# Antibody Fv variants against putative nuclease p44

The target is putative nuclease p44 from Actinomycetes (residues written without a prefix): MAEIRENPIERHLLTQCRAHGFLCLKFISPARGGIPDRIVVTSGTHGTVFVEVKRPGEEPDPRQRATHAKMRRFGAEVYVVNSYTAVEHLMQYLSGASNAAQTKQSA

Starting Fv (heavy chain H: and light chain L:, each numbered sequentially): VH: QVQLVQSGAEVKKPGSSVKVSCKASGGIFGSYYIHWVRQAPGQGLEWIGRIDGFAGKTNYNQKFKGRATITADKSTSTAYMELSSLRSEDTAVYYCARDDTRTYLTMLYWGQGTLVTVSS VL: QIQLTQSPSSLSASVGDRVTITCSASSSLYYIYWYQQKPGKAPKAWIYYTDSLASGVPSRFSGSGSGTDYTLTISSLQPEDFATYYCQQDPSKPYTFGGGTKVEIK

Co-folded model of the target and the binder:
């Protein structure tokens, strides 16, 4: 069966979450567009976070950006990854990088 | 606390070039975009272009195509905007402004501005 | 390219007044940004995504709108609210700003 290959960034996120002891679940919201497509359950101070996964170099569209902003206003942590490097930086951040505490505290 | 510190004011003659720097300091998770925006005396804000600190890609306002060049040096956390073939109507305060690509907040942090005066 | 038209270009109001500034886009948008600028200073991020206040913005400020018509409202004007307010659109390049609305306190 010929099929479009899965997003390599999403595959990398799954692999990296496993390596860091995080549970990466698919999140599907039938109600509204723009909701992130992954939930990452961590063991650290970040708890459970939402991750929007884009294809390499792709940016979130305006609806996604607006939805993410609303989610953050209600206290959610929402991140976007669109490269292998972005995924790896997110893993380091979620594993307890001290610089992130200021950003989370202000949300 | 993110800070953007720009180079000092400049006086230039018509036909010359100016290169303004913008040094970013302070930590926020993720890569960032640096925008350049100008404001002529008593006028509104005009977007010149941006550089994607993550991918290095630039986007320019067509109005400045061929005259504006935006670059960045990651090792010094400094962005540059060079404007060539200066005219008197290029007299303005030039601002750099930084996105946060983690949250996609556009132009969240602004530099103090650099006055560029073009006069003969 | 998307043009943003702000109205009014300037206004003068008393402390305590309700002030409304409008921004009309030449094409439908999902959201708009607002910036506050005081004389001699850089613009400050004020409202993101139509209605989300930037950090430190007083709750007397609000934003609303959809499609082509957006507003910034100050429920009870204070002396420190003297400034020029700009709307801005993305992601349509070039990014464009409204012409600004100068708010003066009587």
């Amino acid at each position: 069966m010929a099929e479009i290959r899965e997003n390599p960034i999403e595959r990398h996120l799954l692999t990296q979450c496993r390596a860091h002891g995080f549970l990466c679940l698919k999140f599907i919201s039938p109600a509204r567009g723009g909701i992130p497509d992954r939930i990452v359950v961590t063991s650290g101070t970040h708890g459970t976070v939402f991750v929007e996964v884009k294809r390499p170099g792709e940016e979130p569209d305006p609806r996604q950006r607006a939805t993410h902003a609303k989610m953050r206003r209600f206290g959610a942590e929402v991140y976007v990854v669109n490269s292998y490097t972005a995924v790896e930086h997110l893993m380091q951040y979620l594993s307890g990088a001290s610089n992130a505490a200021q950003t989370k505290q202000s949300a | 606390q993110v800070q953007l510190v720009q180079s000092g004011a400049e006086v230039k003659k018509p036909g010359s070039s100016v290169k303004v720097s913008c040094k970013a300091s302070g930590g926020i998770f993720g890569s960032y975009y640096i925008h350049w925006v100008r404001q002529a005396p008593g006028q509104g804000l005009e977007w010149i272009g941006r550089i994607d600190g993550f991918a290095g890609k630039t986007n320019y306002n067509q109005k400045f195509k061929g005259r504006a060049t935006i670059t960045a040096d990651k090792s010094t956390s400094t962005a540059y905007m060079e404007l060539s073939s200066l005219r008197s109507e290029d007299t303005a305060v030039y601002y750099c402004a930084r996105d946060d690509t983690r949250t996609y907040l556009t132009m969240l942090y602004w530099g103090q501005g650099t006055l560029v005066t073009v006069s003969s | 390219q998307i043009q943003l038209t702000q109205s009014p270009s300037s206004l003068s109001a008393s402390v305590g007044d309700r002030v409304t500034i409008t921004c009309s886009a030449s094409s439908s948008l999902y959201y708009i940004y607002w910036y506050q600028q005081k004389p001699g200073k850089a613009p400050k991020a004020w409202i993101y995504y139509t209605d989300s206040l930037a950090s430190g913005v007083p709750s007397r400020f609000s934003g609303s709108g959809s499609g082509t018509d957006y507003t910034l409202t100050i429920s009870s004007l204070q002396p420190e609210d003297f400034a020029t307010y700009y709307c801005q659109q993305d992601p349509s390049k070039p990014y464009t700003f409204g012409g600004g609305t100068k708010v003066e306190i009587k």

All structures and outcomes here are computed predictions, and none has been confirmed by experiment.

## The heavy-chain loops at V80 and H89

The first mutant, H:S31L/H:R102L, is predicted to boost binding and becomes the baseline. In CDR-H1, H:S31 has no stable partner, whereas leucine lies against T85, A86 and H89 on a target helix. In CDR-H3, H:L102 keeps the arginine's contact with Y79, adds H89 and L90, and forms a main-chain hydrogen bond with V80. The pose shifts, and H:I28 replaces H:F29 against H89. Extra nonpolar packing probably helps, though neither leucine can be credited alone.

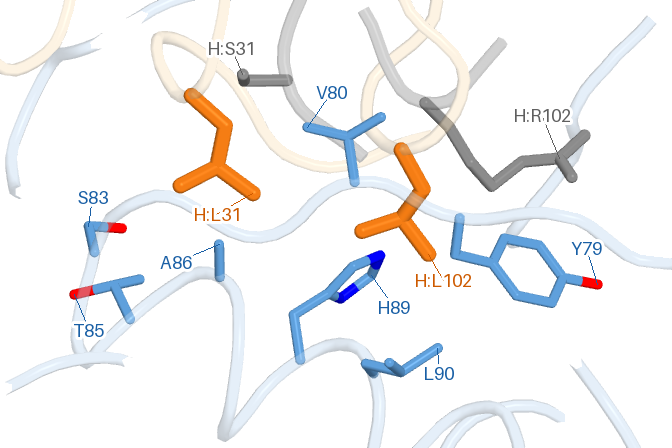
H:S31L and H:R102L near Y79, V80, T85, A86, H89 and L90, with old side chains gray, new ones orange and target residues blue. Each close-up shows one of several predicted models, with close polar atoms joined by dashes; the description keeps to bonds found in a majority of the models.

With H:T101S/H:L102Y, predicted affinity falls. Serine lacks threonine's methyl group and loses its contact with H89. The tyrosine retains Y79 and the V80 bond but gives up H89 and L90. H:F54 now reaches T85, which apparently does not make up for CDR-H3's looser fit against the helix.

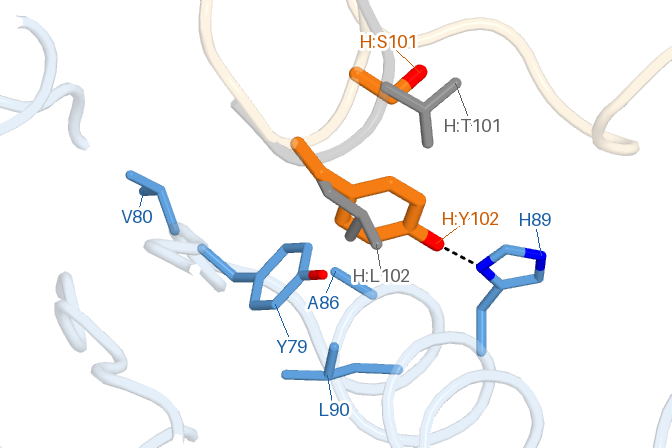
H:T101S and H:L102Y beside Y79, V80, H89 and L90.

## The R65 to R73 helix and its flanks

H:T101A/H:T103E/L:D51W is predicted to be tolerated, with no clear gain, so the baseline stays. H:A101 leaves H89 and only grazes V80. H:E103 keeps the threonine's interactions with R72, adds a salt bridge to it and touches Y79. In CDR-L2, tryptophan trades the aspartate's salt bridge to R73 for packing along A69, K70 and R73. These gains and losses may cancel.

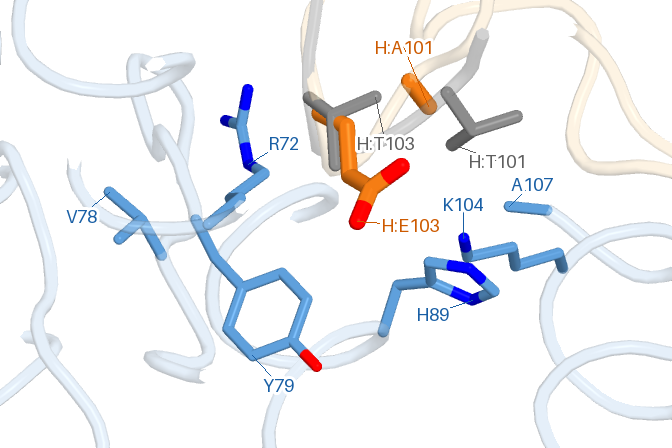
H:T101A and H:T103E with R72, V78, Y79 and H89.

H:Y109L/L:Y31Q is inferior by the score. In the baseline, L:Y31 of CDR-L1 rests on P62 and R65, while H:Y109 of CDR-H3 makes no lasting contact. The mutant cannot be placed reliably on the target, so its contacts are unknown. Loss of the ring at L:31 is a plausible cause, but an indirect effect of H:Y109L is also possible.

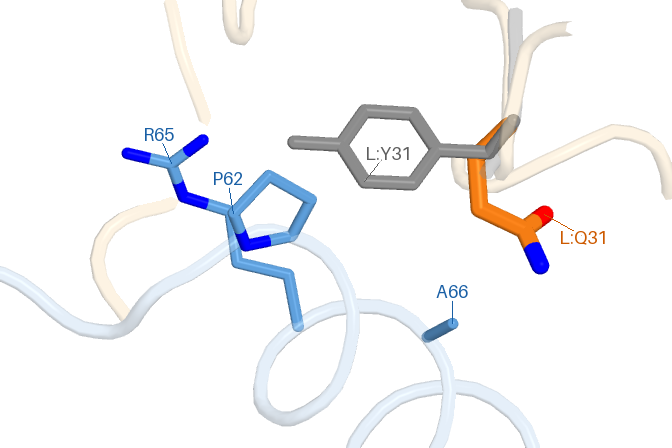
L:Y31Q with P62, R65 and A66.

H:L31M/L:Y30M/L:S52W is predicted to diminish binding greatly. It alters the leucine on T85, A86 and H89, the CDR-L1 tyrosine on P62 and R63, and the CDR-L2 serine against R73. Again no trustworthy pose emerges. Flexible methionines may fit less snugly, and tryptophan may be too large for the serine's place, but these explanations remain conjecture.

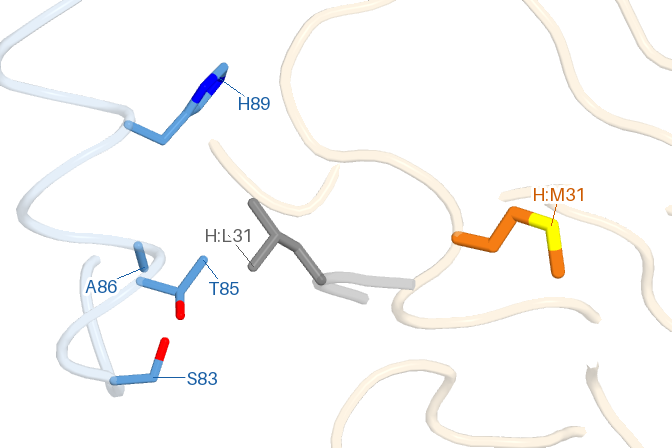
H:L31M, with the mutant laid onto the earlier design's pose, near S83, T85, A86 and H89.

## Around E59, P62 and the V80 strand

Predicted affinity rises with H:F54D/L:P91Y, and both changes are carried forward. In CDR-H2, a phenylalanine without a regular partner becomes an aspartate that brushes S83. In CDR-L3, tyrosine meets P62 as the proline does. Elsewhere, L:K93 gains a salt bridge to E59 as H:Y33 lets go of it, and a backbone hydrogen bond appears between H:Y104 and R65 while that between H:T103 and R72 disappears. The benefit may lie in this rearrangement more than in either new side chain's own contacts.

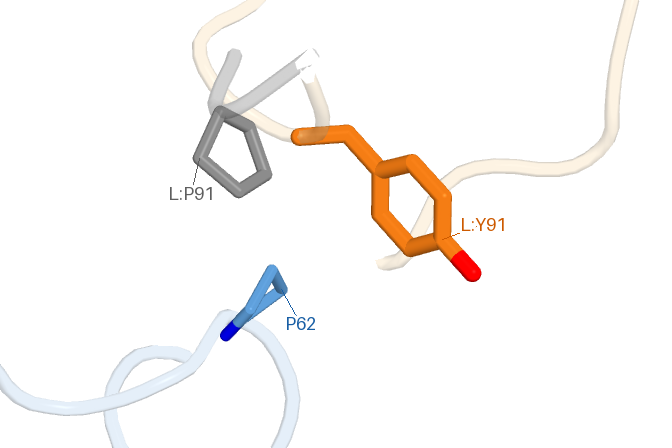
L:P91Y next to P62.

The CDR-H3 mutant H:D100I/H:L102Q/H:T103D is predicted to be damaging. H:I100 finds a new contact with K104, and H:D103 swaps packing against R72 for a backbone hydrogen bond. H:Q102 keeps the V80 bond and hydrogen-bonds to H89 and the A86 backbone, but loses leucine's packing with Y79, H89, L90 and Y93. The pose moves, H:Y33 bonds to the G57 backbone, and H:Y104 loses its bond to R65. The new polar contacts seem a poor exchange on this largely hydrophobic patch.

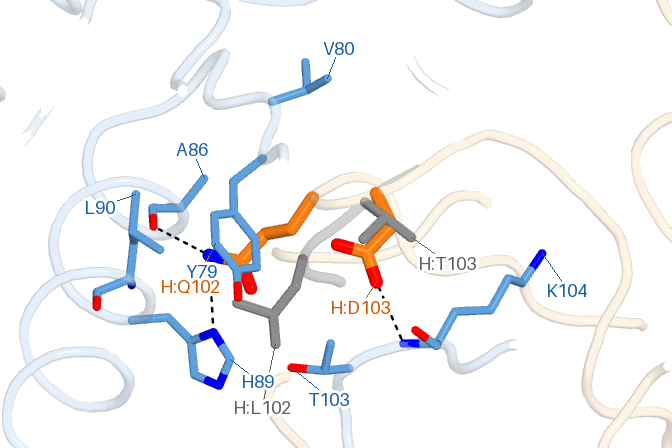
H:L102Q and H:T103D among Y79, V80, A86, H89 and L90.

H:L108A/L:Y31F/L:K93Y is inferior to the baseline by the score. Position H:108 in CDR-H3 has no stable target contact with either residue. L:F31 keeps R65 and A66 and adds P62, while L:Y93 forfeits the salt bridge to E59. H:Y33 returns to E59, and the backbone bond from H:T103 to R72 replaces that from H:Y104 to R65. The lost charge pair is a likely contributor, though it is not tested alone.

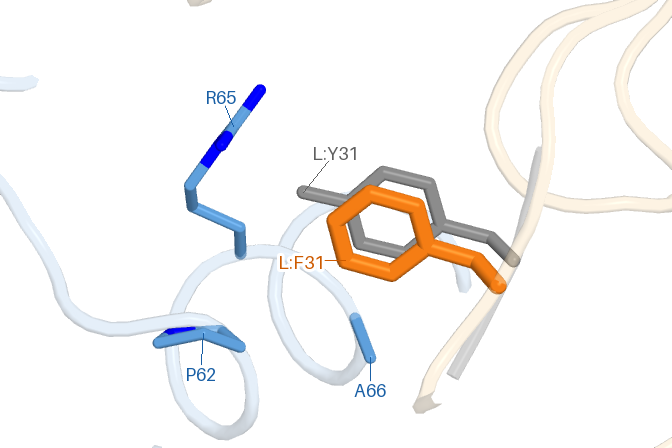
L:Y31F against P62, R65 and A66.

## CDR-L1 and H:Y104 around P62 and R65

Predicted affinity falls sharply with H:D100N/L:Y30G. Neither aspartate nor asparagine at H:100 holds on to the target. Glycine at L:30 removes the ring that covers P62, R63 and A66, and H:Y104 also loses its backbone bond to R65. Aromatic rings stack well on proline, and glycine can loosen a loop, so both effects may contribute.

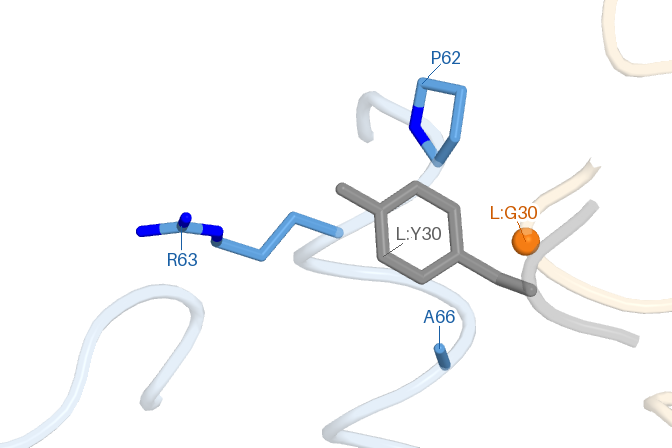
L:Y30G opposite P62, R63 and A66.

H:I28T/L:Y31F is predicted to diminish binding. In CDR-H1, isoleucine's packing against T85 and H89 gives way to a hydrogen bond from threonine to H89. L:F31 touches R65 and A66 just as tyrosine does, and H:Y104 gains a hydrogen bond to E59. The contacts offer no clear explanation. Both mutants containing L:Y31F fare worse, so the hydroxyl may matter, but each carries other changes.

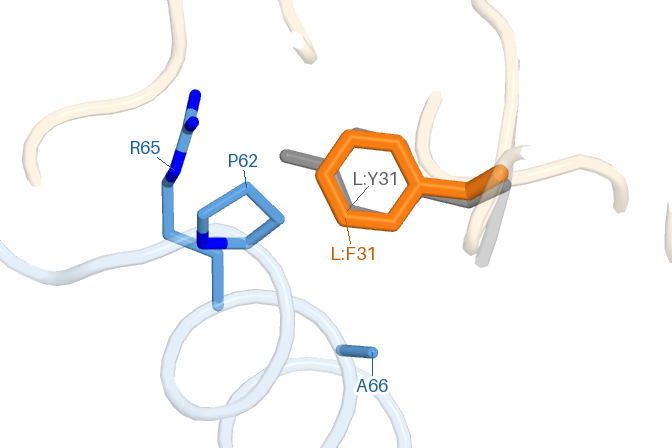
L:Y31F alongside P62, R65 and A66.

H:Y104G/L:Y30G is predicted to be damaging. H:Y104 in CDR-H3 spans E59, P60, R65 and V80, and glycine keeps none of these contacts. L:G30 only skims A66. The Fv repositions, bringing H:Y32 onto V80 and H:Y33 to the G57 backbone. This may partly compensate for the missing rings, since the setback is smaller than with H:D100N/L:Y30G.

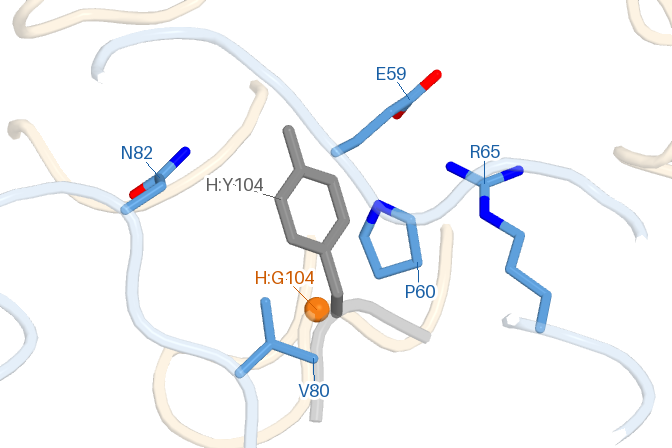
H:Y104G with E59, P60, R65, V80 and N82.

## The H89 helix and CDR-L3

With H:L31I/H:L102I, predicted affinity falls. H:I31 preserves the contacts with T85, A86 and H89. H:I102, however, retains only Y93, losing Y79, H89, L90 and the main-chain bond to V80. The backbone bond from H:Y104 to R65 also goes, while that from H:T103 to R72 returns. Isoleucine is as hydrophobic as leucine, so the difference probably lies in how its shape seats the loop.

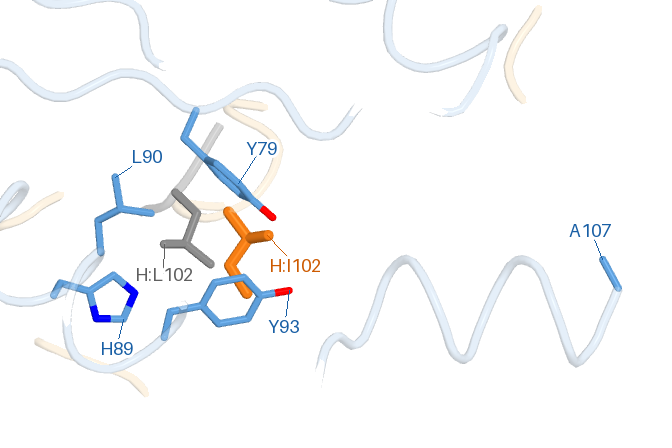
H:L102I near Y79, H89, L90 and Y93.

H:G30S/H:T106G/L:Y91D is far superior by the score and becomes the baseline. H:S30 in CDR-H1 gains a faint contact with T85, H:G106 in CDR-H3 gives up a faint one with R65, and L:D91 stays against P62. The pose shifts: H:L102 trades Y93 for A86, and H:T103 moves its packing from R72 to the target's T103 while regaining the backbone bond to R72. These small differences do not explain so large a gain. Glycine may let CDR-H3 settle, and aspartate may suit the region's positive R63 and R65, but neither idea is tested separately.

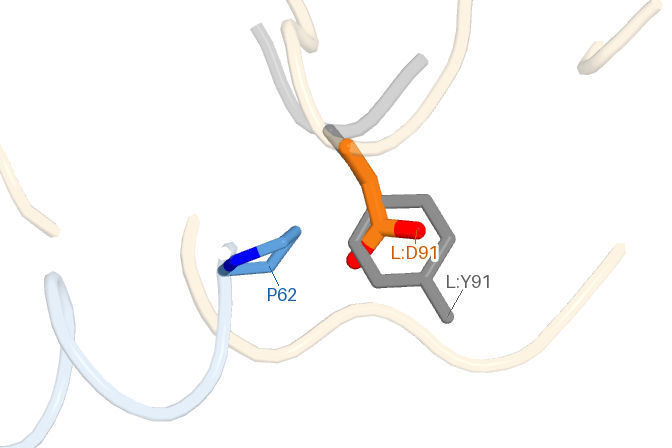
L:Y91D beside P62.

H:I28T/H:L102T leaves predicted affinity about level and is not adopted. H:I28 lies on H89 and makes a backbone hydrogen bond to the target's Q102, whereas threonine only brushes T85 and H89. H:T102 loses the packing against A86 and H89 but keeps the V80 bond. In this pose, a compact residue that preserves the backbone pairing appears sufficient.

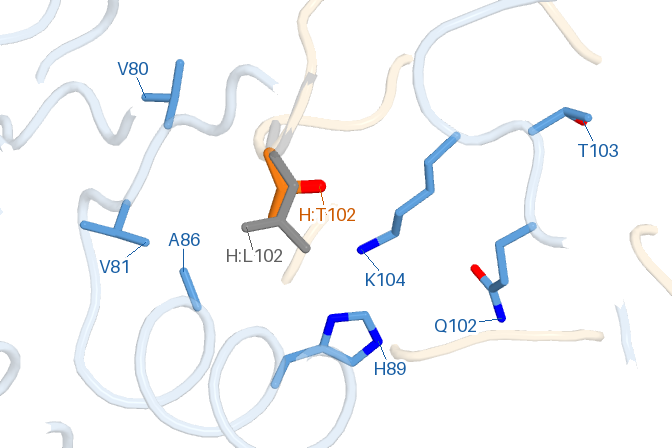
H:L102T with V80, V81, A86 and H89.

## CDR-L2, R73 and the target's C-terminal tail

L:Y48A/L:Y49G is predicted to diminish binding. The framework residue L:Y48 lies along S106 and A107 and hydrogen-bonds to the A107 backbone, all of which alanine loses. L:Y49 in CDR-L2 covers R65 and A69, while glycine scarcely reaches A69. H:T103 also moves from the target's T103 to Y79. The loss of aromatic surface is the likely cause, though each tyrosine's share is unknown.

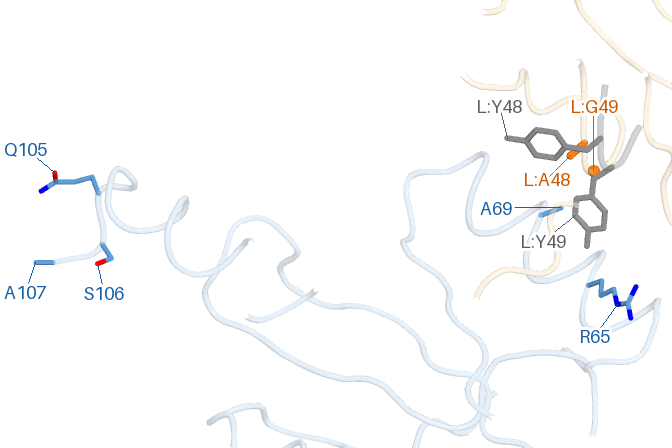
L:Y48A and L:Y49G with R65, A69, Q105, S106 and A107.

H:D54G/L:S52N is predicted to be tolerated, and the baseline is unchanged. Glycine gives up only a marginal contact with S83. Asparagine turns serine's light touch on R73 into a hydrogen bond, while L:D51 stops packing against that arginine and H:T103 bonds to the K104 backbone. Both changed positions appear peripheral enough to accept modest substitutions.

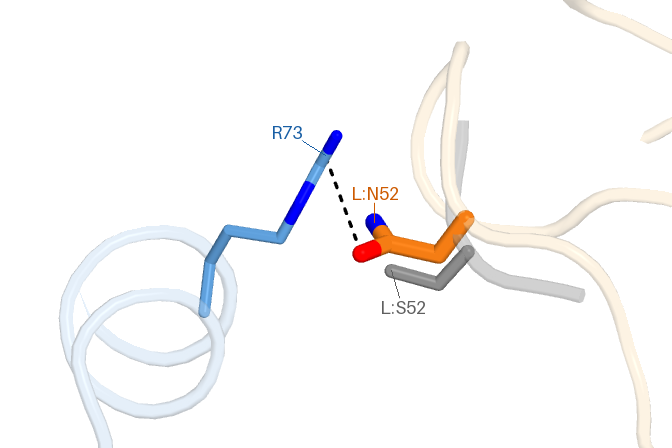
L:S52N next to R73.

## The best design and what the target favors

The best design is the H:G30S/H:T106G/L:Y91D mutant, which also inherits H:S31L, H:F54D and H:R102L. It is far superior to the start by the score, and its interface is predicted with confidence.

Its sequence: VH: QVQLVQSGAEVKKPGSSVKVSCKASGGIFSLYYIHWVRQAPGQGLEWIGRIDGDAGKTNYNQKFKGRATITADKSTSTAYMELSSLRSEDTAVYYCARDDTLTYLGMLYWGQGTLVTVSS VL: QIQLTQSPSSLSASVGDRVTITCSASSSLYYIYWYQQKPGKAPKAWIYYTDSLASGVPSRFSGSGSGTDYTLTISSLQPEDFATYYCQQDDSKPYTFGGGTKVEIK

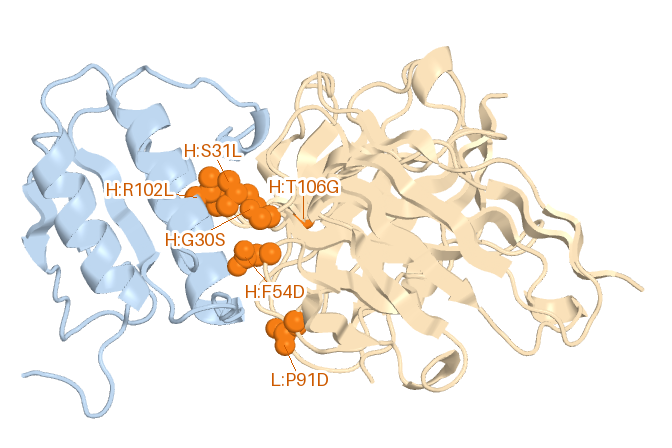
The whole final complex, with the target pale blue, the binder pale orange and side chains that differ from the start as orange spheres.

The predictions favor an aromatic surface over the stretch from E59 to A69. Tyrosines at H:104, L:30, L:31 and L:49 supply it, and L:Y48 extends it to the target's tail. Complementary charges surround these rings: H:R50 and L:K93 pair with E59, L:D90 with R65, and L:D51 with R73.

Along the H89 helix, the predictions favor leucine at H:31 and a residue at H:102 that pairs with the V80 backbone. Leucine serves at H:102, and threonine is tolerated in the best design's pose. H:S30, H:G106 and L:D91 are favored as a set, while H:54 and L:52 allow some variation.

Every mutant combines changes, so warnings about single positions are inferences. With that limit, the predictions argue against replacing the tyrosines named above, especially with glycine or alanine, against removing the positive charge at L:93, and against tyrosine, glutamine or isoleucine at H:102.